Interviewer: An arginine stands in a loop beside the strands that form this site, on a DUF306 domain-containing protein from Paracoccaceae. The binder is a 65-residue minibinder with two helices.

The target is MFRLALILAMLAQPAAAQSLASRFTGIWRGDGIETGGTRWAMTLFLRPDGAVVDYPDFPCSAYWTLGSESDGRLFATEHLVAGRTLCADDLRVMIRSDGRQGLLIEWTYPDGSVSAVAQLARQ

The starting binder is DEDLKPLSLEKILIIYKFGLDALNYYKEIKKSGSQSPETQESLKKAVIRHFKGFEENLKIYIKSQ

In silico complex, binder last:
């Protein structure tokens, strides 16, 4: 019994830990709300190696370069490819689970002040 | 204006890379039919804007040489 239990334990492998970028991979949609109260729609196309974002209410599109993961938070930087005169560029992005099946997103300016927040649902 | 300042060639090529990734996503969801027309249109717009951004920034870069 002891030797069989050791063999079974050595053969059992735990599930590989999954990165947040992998766990959050998918297509997500919801509304952002700026600190000043402006609300806008967004669609996020997230993969482990980066993201593409569409803001259908504005002529703004962006990509995200994904960075570090810490304490259930995935960090990224938003880079605009269009709409740089209407939308902020180079914002820091934080992505986390909303504690259910959604995502919470926070954009911050380089000085650390919050620009916007969003709650997204998986499509 | 300041949106017309040259980006580095490296950043211009990154825009192109993300445009290709977005195009591949668009082809996948079109084939599968797995996403709403609204989601497909959003991704299509993002693809087009990435390639337009690539072209415009490349033109600015070439002129700055």
């Amino acid at each position: 019994m002891f030797r069989l239990a050791l063999i079974l334990a050595m053969l059992a492998q735990p599930a590989a830990a999954q990165s947040l970028a992998s766990r959050f991979t998918g297509i997500w949609r919801g509304d952002g709300i700026e600190t000043g109260g402006t609300r806008w729609a967004m669609t996020l196309f997230l993969r482990p190696d980066g993201a593409v974002v569409d803001y259908p209410d504005f002529p703004c599109s962006a990509y995200w370069t994904l960075g570090s993961e810490s304490d259930g938070r995935l960090f990224a930087t938003e880079h605009l490819v269009a709409g740089r005169t209407l939308c902020a560029d180079d914002l820091r992005v934080m992505i986390r689970s909303d504690g259910r099946q959604g995502l919470l997103i926070e954009w911050t300016y380089p000085d650390g002040s919050v620009s916007a927040v969003a709650q997204l649902a998986r499509q | 204006d300041e949106d017309l300042k040259p980006l580095s060639l490296e950043k211009i090529l990154i825009i192109y890379k993300f445009g290709l990734d977005a195009l591949n996503y668009y082809k996948e969801i079109k084939k599968s039919g797995s996403q709403s027309p609204e989601t497909q249109e959003s991704l299509k717009k993002a693809v087009i804007r990435h390639f337009k951004g690539f072209e415009e920034n490349l033109k600015i870069y070439i002129k700055s040489q």

How do they meet?

Designer: The helices lie across the target's strands, covering F45, V52, Y63 and V81, while the binder's N-terminal loop reaches that arginine, R84. Every structure and binding effect here is computed, and none is measured. Each design is compared with the template, the best design so far, which is initially the starting binder.

Interviewer: What does F18V do in the first helix?

Designer: Predicted binding is unchanged. The binder's phenylalanine spans target G50, V52 and Y63, whereas valine reaches only Y63. The extra coverage apparently adds little, and the template keeps F18.

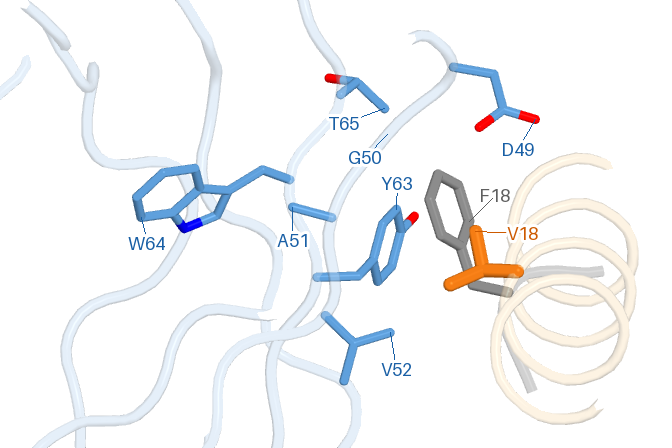
F18V near target G50, V52 and Y63, with the old side chain gray, the new one orange and target residues blue. Throughout, dashed lines are the polar contacts of just the one model drawn; the text counts only contacts that most of the models share.

Interviewer: And Q35F, in the loop between the helices?

Designer: It makes no difference to predicted binding. Glutamine already rests against target I27. The ring keeps that contact and adds target Q123, without evident benefit, so Q35 stays.

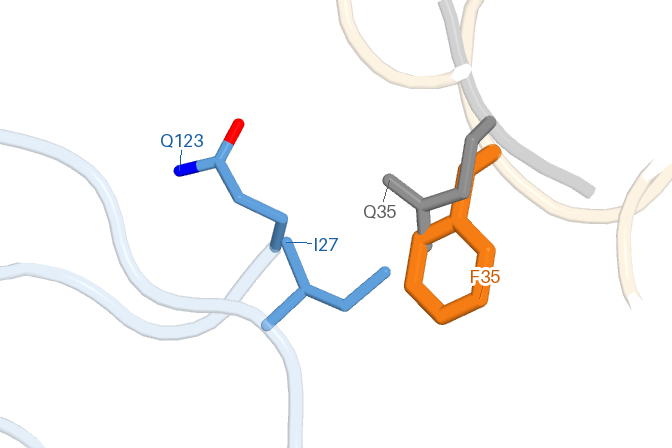
Q35F beside target I27 and Q123.

Interviewer: What about K11Q/A22S/R49Y?

Designer: That design is predicted to bind more weakly and is dropped. Binder R49, in the second helix, forms a salt bridge with target D54 and a hydrogen bond to the C60 backbone. Tyrosine lies against target P59 and S61 but makes neither bond. Serine 22 only grazes target V52, and position 11 has little contact either way. The lost charge pair is a plausible cause, though the replacements are not separated.

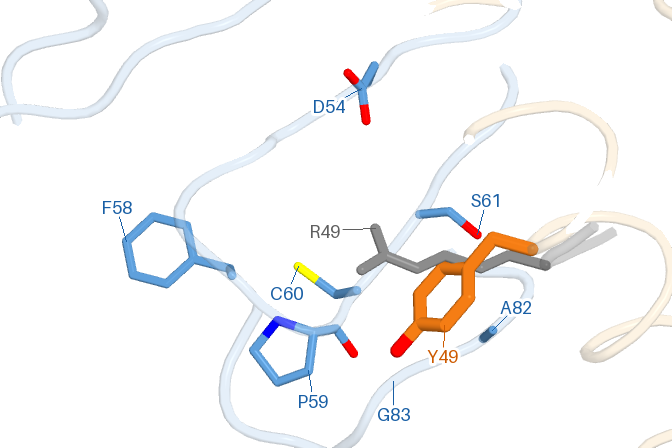
R49Y with target D54, P59, C60 and S61.

Interviewer: How does A22I/S42W/L43W fare?

Designer: Predicted binding is greatly reduced, and the template stands. Binder A22 touches target V52, L43 touches target F45, and S42 skims target T43 and F45. With three larger side chains, the binder has no reliably predicted placement. Crowding is possible, but there are no trustworthy new contacts to examine.

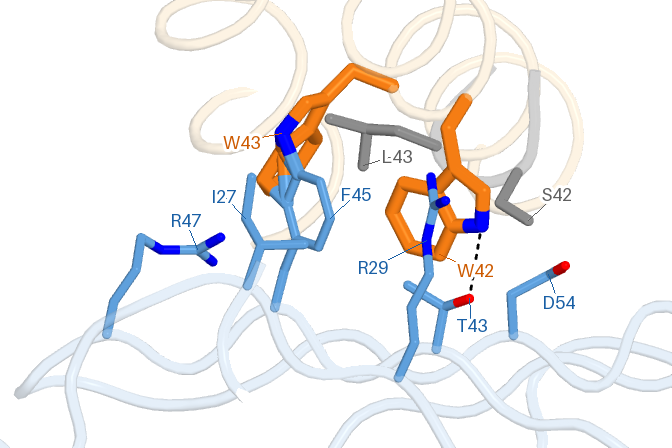
S42W and L43W near target T43 and F45.

Interviewer: What happens with Y25D, in the first helix?

Designer: Predicted binding is improved. Tyrosine leans against target R47, whereas aspartate forms a salt bridge with it, taking over from binder E28. Binder K17 also pairs with target D49. A short acidic side chain seems well placed for this arginine, and the design becomes the template.

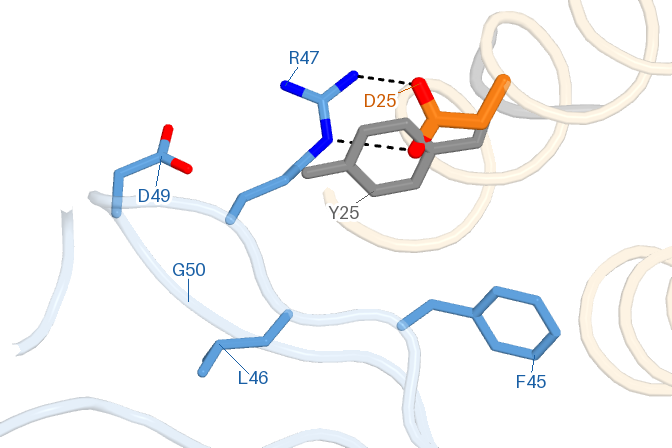
Y25D with target F45, R47 and D49.

Interviewer: And A46M, in the second helix?

Designer: Predicted binding stays level. Alanine scarcely reaches target V52 and D54, while methionine covers both, along with T43, F45 and V53. Other contacts slip, including binder T39 against target I27, which may offset the filling. The template retains A46.

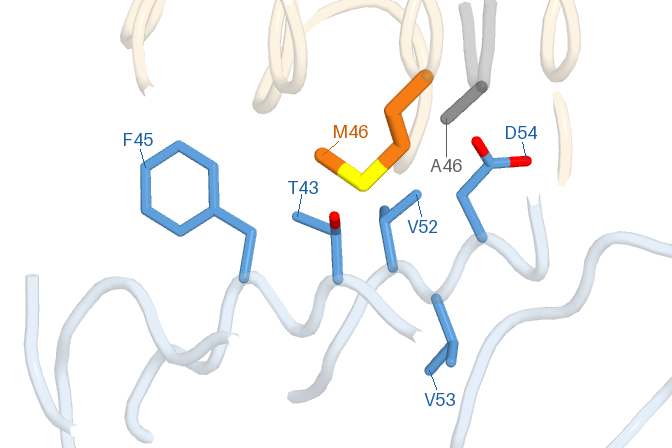
A46M over target T43, F45, V52 and D54.

Interviewer: What does H50M do, one turn along?

Designer: It leaves predicted binding unchanged. Histidine sits against target V52 and V81, and methionine keeps both and adds Y63. This largely nonpolar patch appears to accept either, so H50 remains.

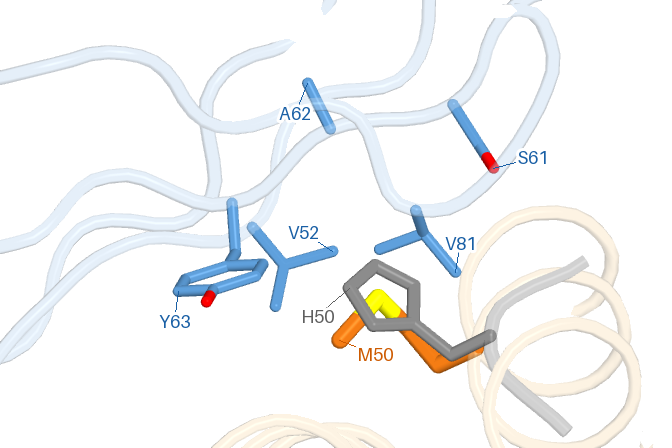
H50M among target V52, Y63 and V81.

Interviewer: How about L7Y/A46F/I60R?

Designer: This design is predicted to bind more tightly and becomes the template. In the binder's N-terminal loop, L7 has no lasting contact, but tyrosine lies against target R84 and hydrogen-bonds to R84, D89 and the L80 backbone. Phenylalanine 46 covers target F45, V52, V53, D54 and S61. Binder R60 comes near target R84, a like charge that is unlikely to help. The tyrosine's network is an attractive explanation, but the gain belongs to all three together.

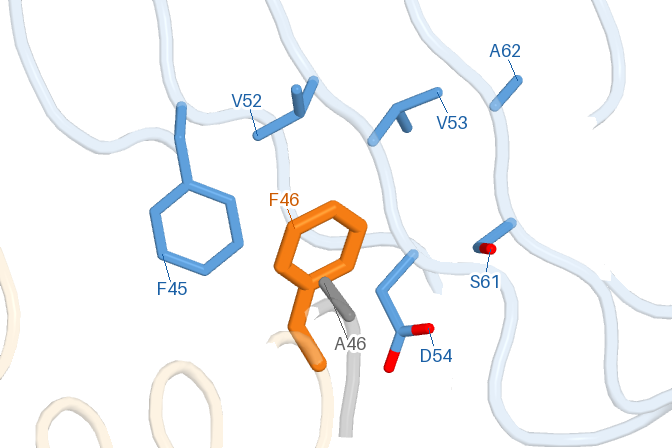
A46F over target F45, V52, D54 and S61.

Interviewer: What comes of K5E/D21N?

Designer: Predicted binding is unchanged, and neither is kept. Binder position 5 bonds to target R84 through its backbone, which survives the charge reversal. Asparagine 21 removes a negative charge near target D49, but loosens contact with target R47, and binder K17 loses its bridge to D49. These effects may cancel.

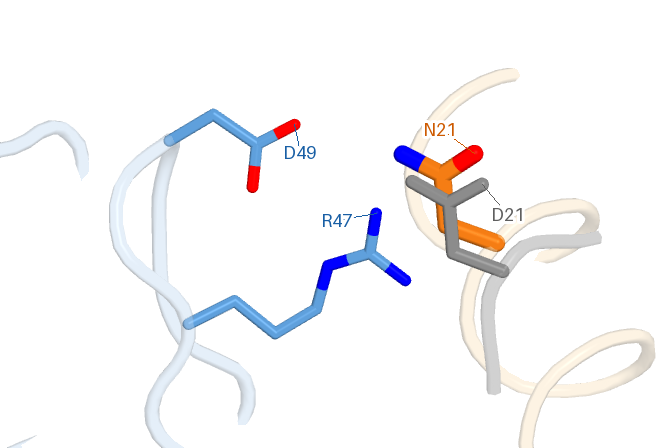
D21N between target R47 and D49.

Interviewer: And N57M, late in the second helix?

Designer: Predicted binding is sharply reduced, so N57 stays. Its amide hydrogen-bonds to target R84 and the V81 backbone. Methionine touches V81 but cannot supply those bonds, and binder Y7 loses its own bond to R84. With only one replacement involved, this strongly suggests that the position needs hydrogen bonding.

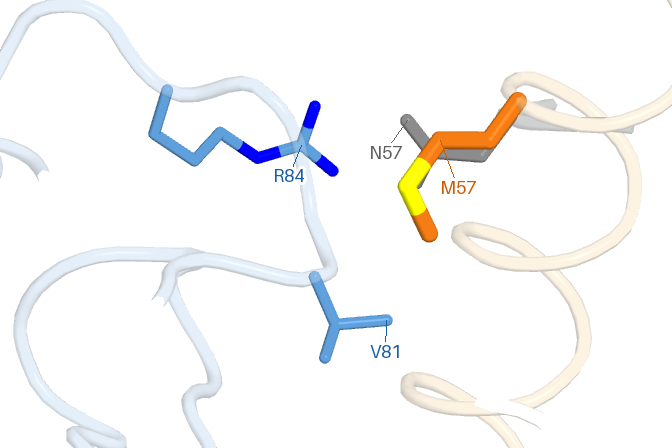
N57M beside target V81 and R84.

Interviewer: What about L4N/Y7M/K17E?

Designer: The design is predicted to bind much more weakly and is set aside. Asparagine 4 gives up leucine's contacts with target R84 and T85. Methionine 7 only brushes R84, lacking the hydroxyl for tyrosine's hydrogen bonds. Glutamate 17 cannot pair with target D49 as lysine does. The loop's loosened hold probably matters, though each replacement removes something.

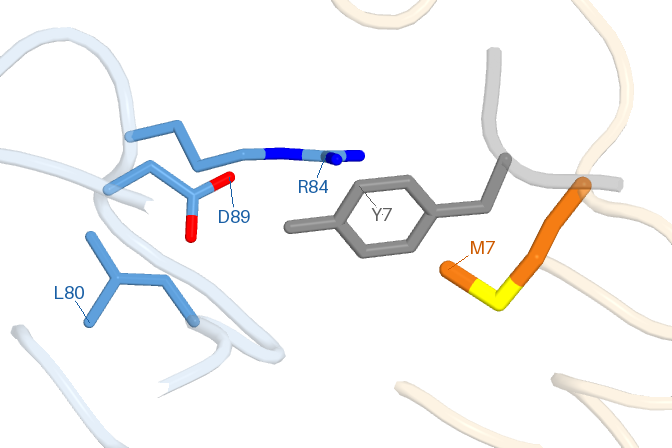
Y7M with target L80, R84 and D89.

Interviewer: How does A22L/F46M fare?

Designer: Predicted binding is improved, making this the template. Binder A22 has no steady partner by now, but leucine reaches target F45, and binder D25 and I29 also close onto that ring. Methionine 46 keeps target V52, V53 and D54, trading F45 and S61 for T43. The flexible methionine may leave room for the first helix to cover F45, although neither replacement is tested alone on this background.

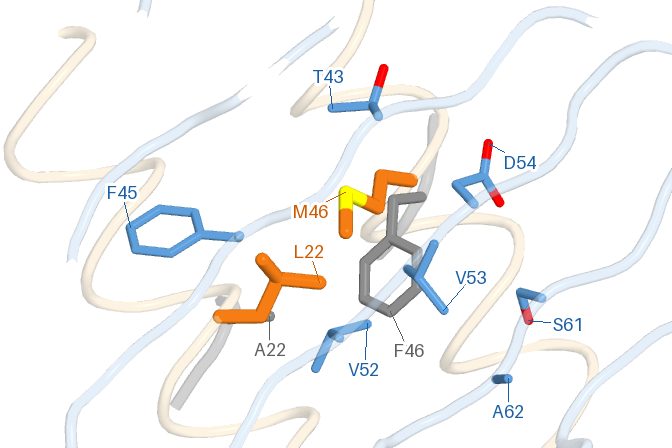
A22L and F46M around target T43, F45 and V52.

Interviewer: And K5R/D21S?

Designer: There is no change in predicted binding, or in the template. Arginine 5 keeps the backbone bond to target R84. Serine 21 sheds the like charge near target D49 but hardly reaches R47. Both binder positions seem tolerant.

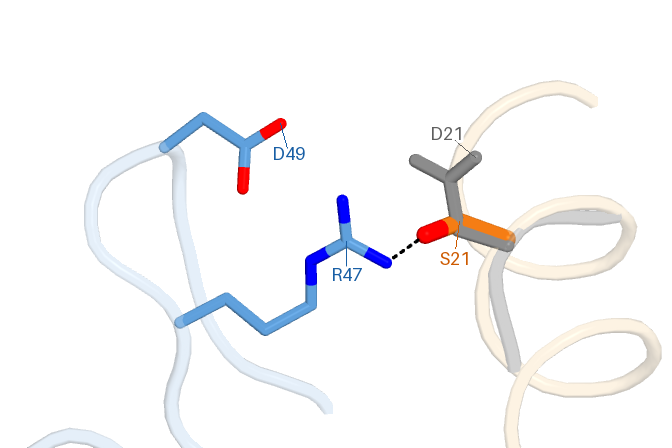
D21S near target R47 and D49.

Interviewer: What does F18V do on this template?

Designer: Predicted binding is again unchanged. Valine gives up target G50, A51 and V52 while holding Y63. F18 stays, but its full ring looks dispensable on both backgrounds.

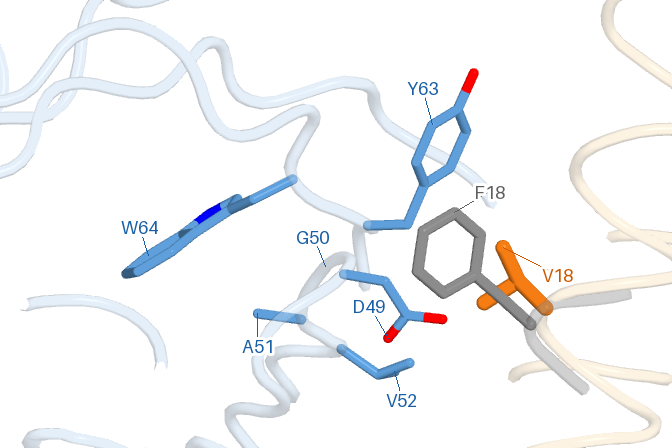
F18V with target G50, A51, V52 and Y63.

Interviewer: What about D1T, at the binder's tip?

Designer: Predicted binding holds steady. Aspartate touches target T85 and threonine has no lasting contact, so that touch seems to count for little. The template keeps D1.

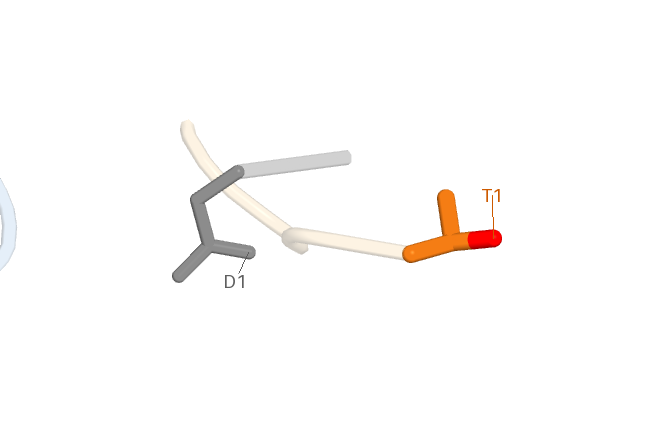
D1T, with the old binder laid onto the new pose and no target residue close enough to draw.

Interviewer: And D1N/Y7A/I29M?

Designer: Predicted binding is heavily reduced, and the template stands. Alanine 7 loses all of tyrosine's bonds to target L80, R84 and D89, and binder K5's backbone bond to R84 goes too. Methionine 29 leaves target F45, and asparagine 1 leaves T85. Since that last contact looks expendable, and both designs that remove Y7 suffer, tyrosine is the leading suspect. A share for position 29 cannot be excluded.

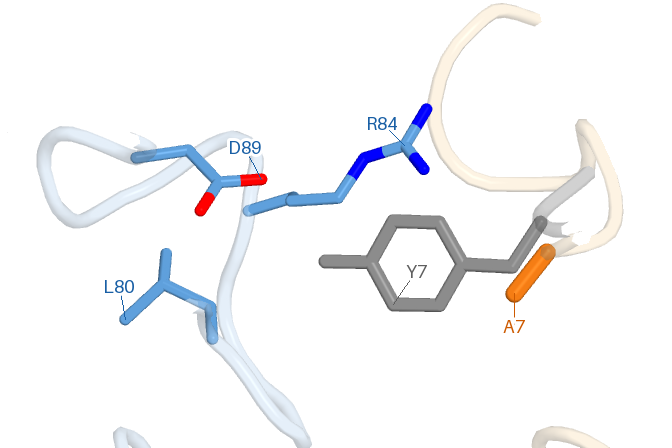
Y7A facing target L80, R84 and D89.

Interviewer: What happens with D25Y/L43V/H50K?

Designer: It is predicted to bind far more weakly and is not kept. Tyrosine 25 touches target I27 and F45 but forfeits the salt bridge to R47. The shorter valine 43 keeps target I27 and loses F45. Lysine 50 gains hydrogen bonds to target S61 and the V53 and A62 backbones, yet brings a charge against nonpolar V52 and V81. Undoing the helpful Y25D probably contributes, but the shares are unknown.

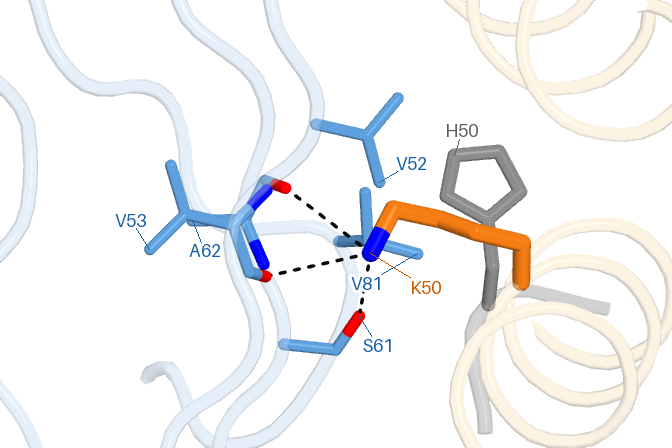
H50K among target V52, V53, S61, A62 and V81.

Interviewer: How about F18Y/M46F/N57Q?

Designer: Predicted binding is reduced, so the template is retained. Tyrosine 18 adds a hydrogen bond to the target's D49 backbone, phenylalanine 46 touches the same residues as methionine, and glutamine 57 preserves asparagine's bonds. Those contacts do not explain the decline. Elsewhere, binder K11 slips from target Y63 and H79, and binder I29 from target F45, perhaps reflecting a poorer overall fit.

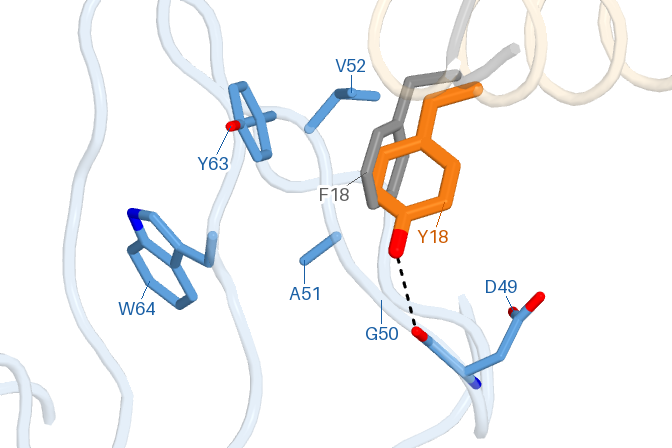
F18Y near target D49, G50, V52 and Y63.

Interviewer: And N57Q by itself?

Designer: Predicted binding is unchanged, and N57 remains. The longer amide still bonds to target R84 and the V81 backbone. Set beside methionine, this suggests that the amide matters more than its exact length. It also points toward F18Y, M46F or the combination as the source of the previous decline.

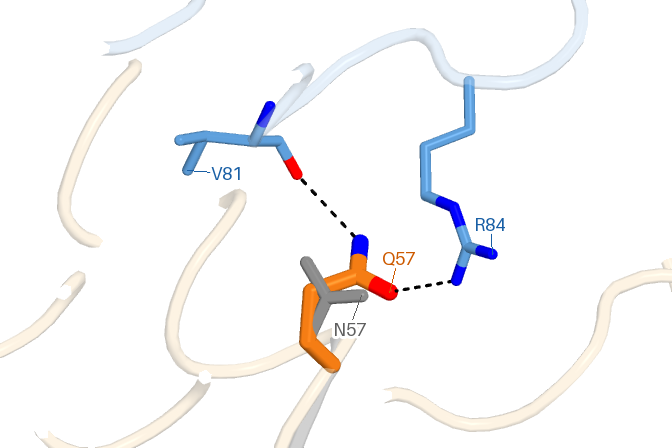
N57Q beside target V81 and R84.

Interviewer: Which design is best overall?

Designer: The template carrying L7Y/A22L/Y25D/A46M/I60R. It is predicted to bind far more tightly than the starting binder, with a confidently modelled interface.

Its sequence is DEDLKPYSLEKILIIYKFGLDLLNDYKEIKKSGSQSPETQESLKKMVIRHFKGFEENLKRYIKSQ

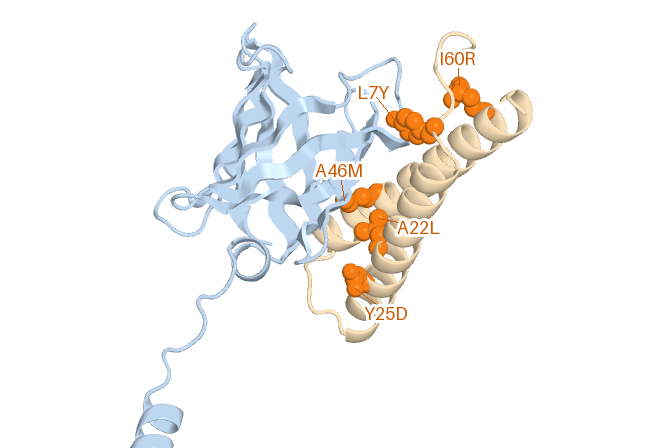
The final complex, with the target pale blue, the binder pale orange and side chains that differ from the start as orange spheres.

Interviewer: What does this target want from a binder?

Designer: The predictions favor well-placed polar partners at the edges of a nonpolar center. The clearest evidence supports an amide at binder position 57, bonding to target R84 and the V81 backbone, and aspartate at 25, pairing with target R47. They also favor tyrosine at 7, linking target L80, R84 and D89, and probably arginine at 49 opposite target D54, though both are changed only alongside other positions.

In the center, they favor leucine at binder 22 together with methionine at 46, with I29 and L43 helping to cover target F45, and I14 and I15 against target Y63. Binder positions 1, 5, 18, 21 and 35 tolerate the replacements that leave their neighbors' main bonds intact, such as D1T, K5R, F18V, D21S and Q35F.

The predictions argue against trading those polar partners for nonpolar side chains, and against enlarging 22, 42 and 43 all at once. Extra contact alone, as at 35, 46 or 50, brings no predicted gain.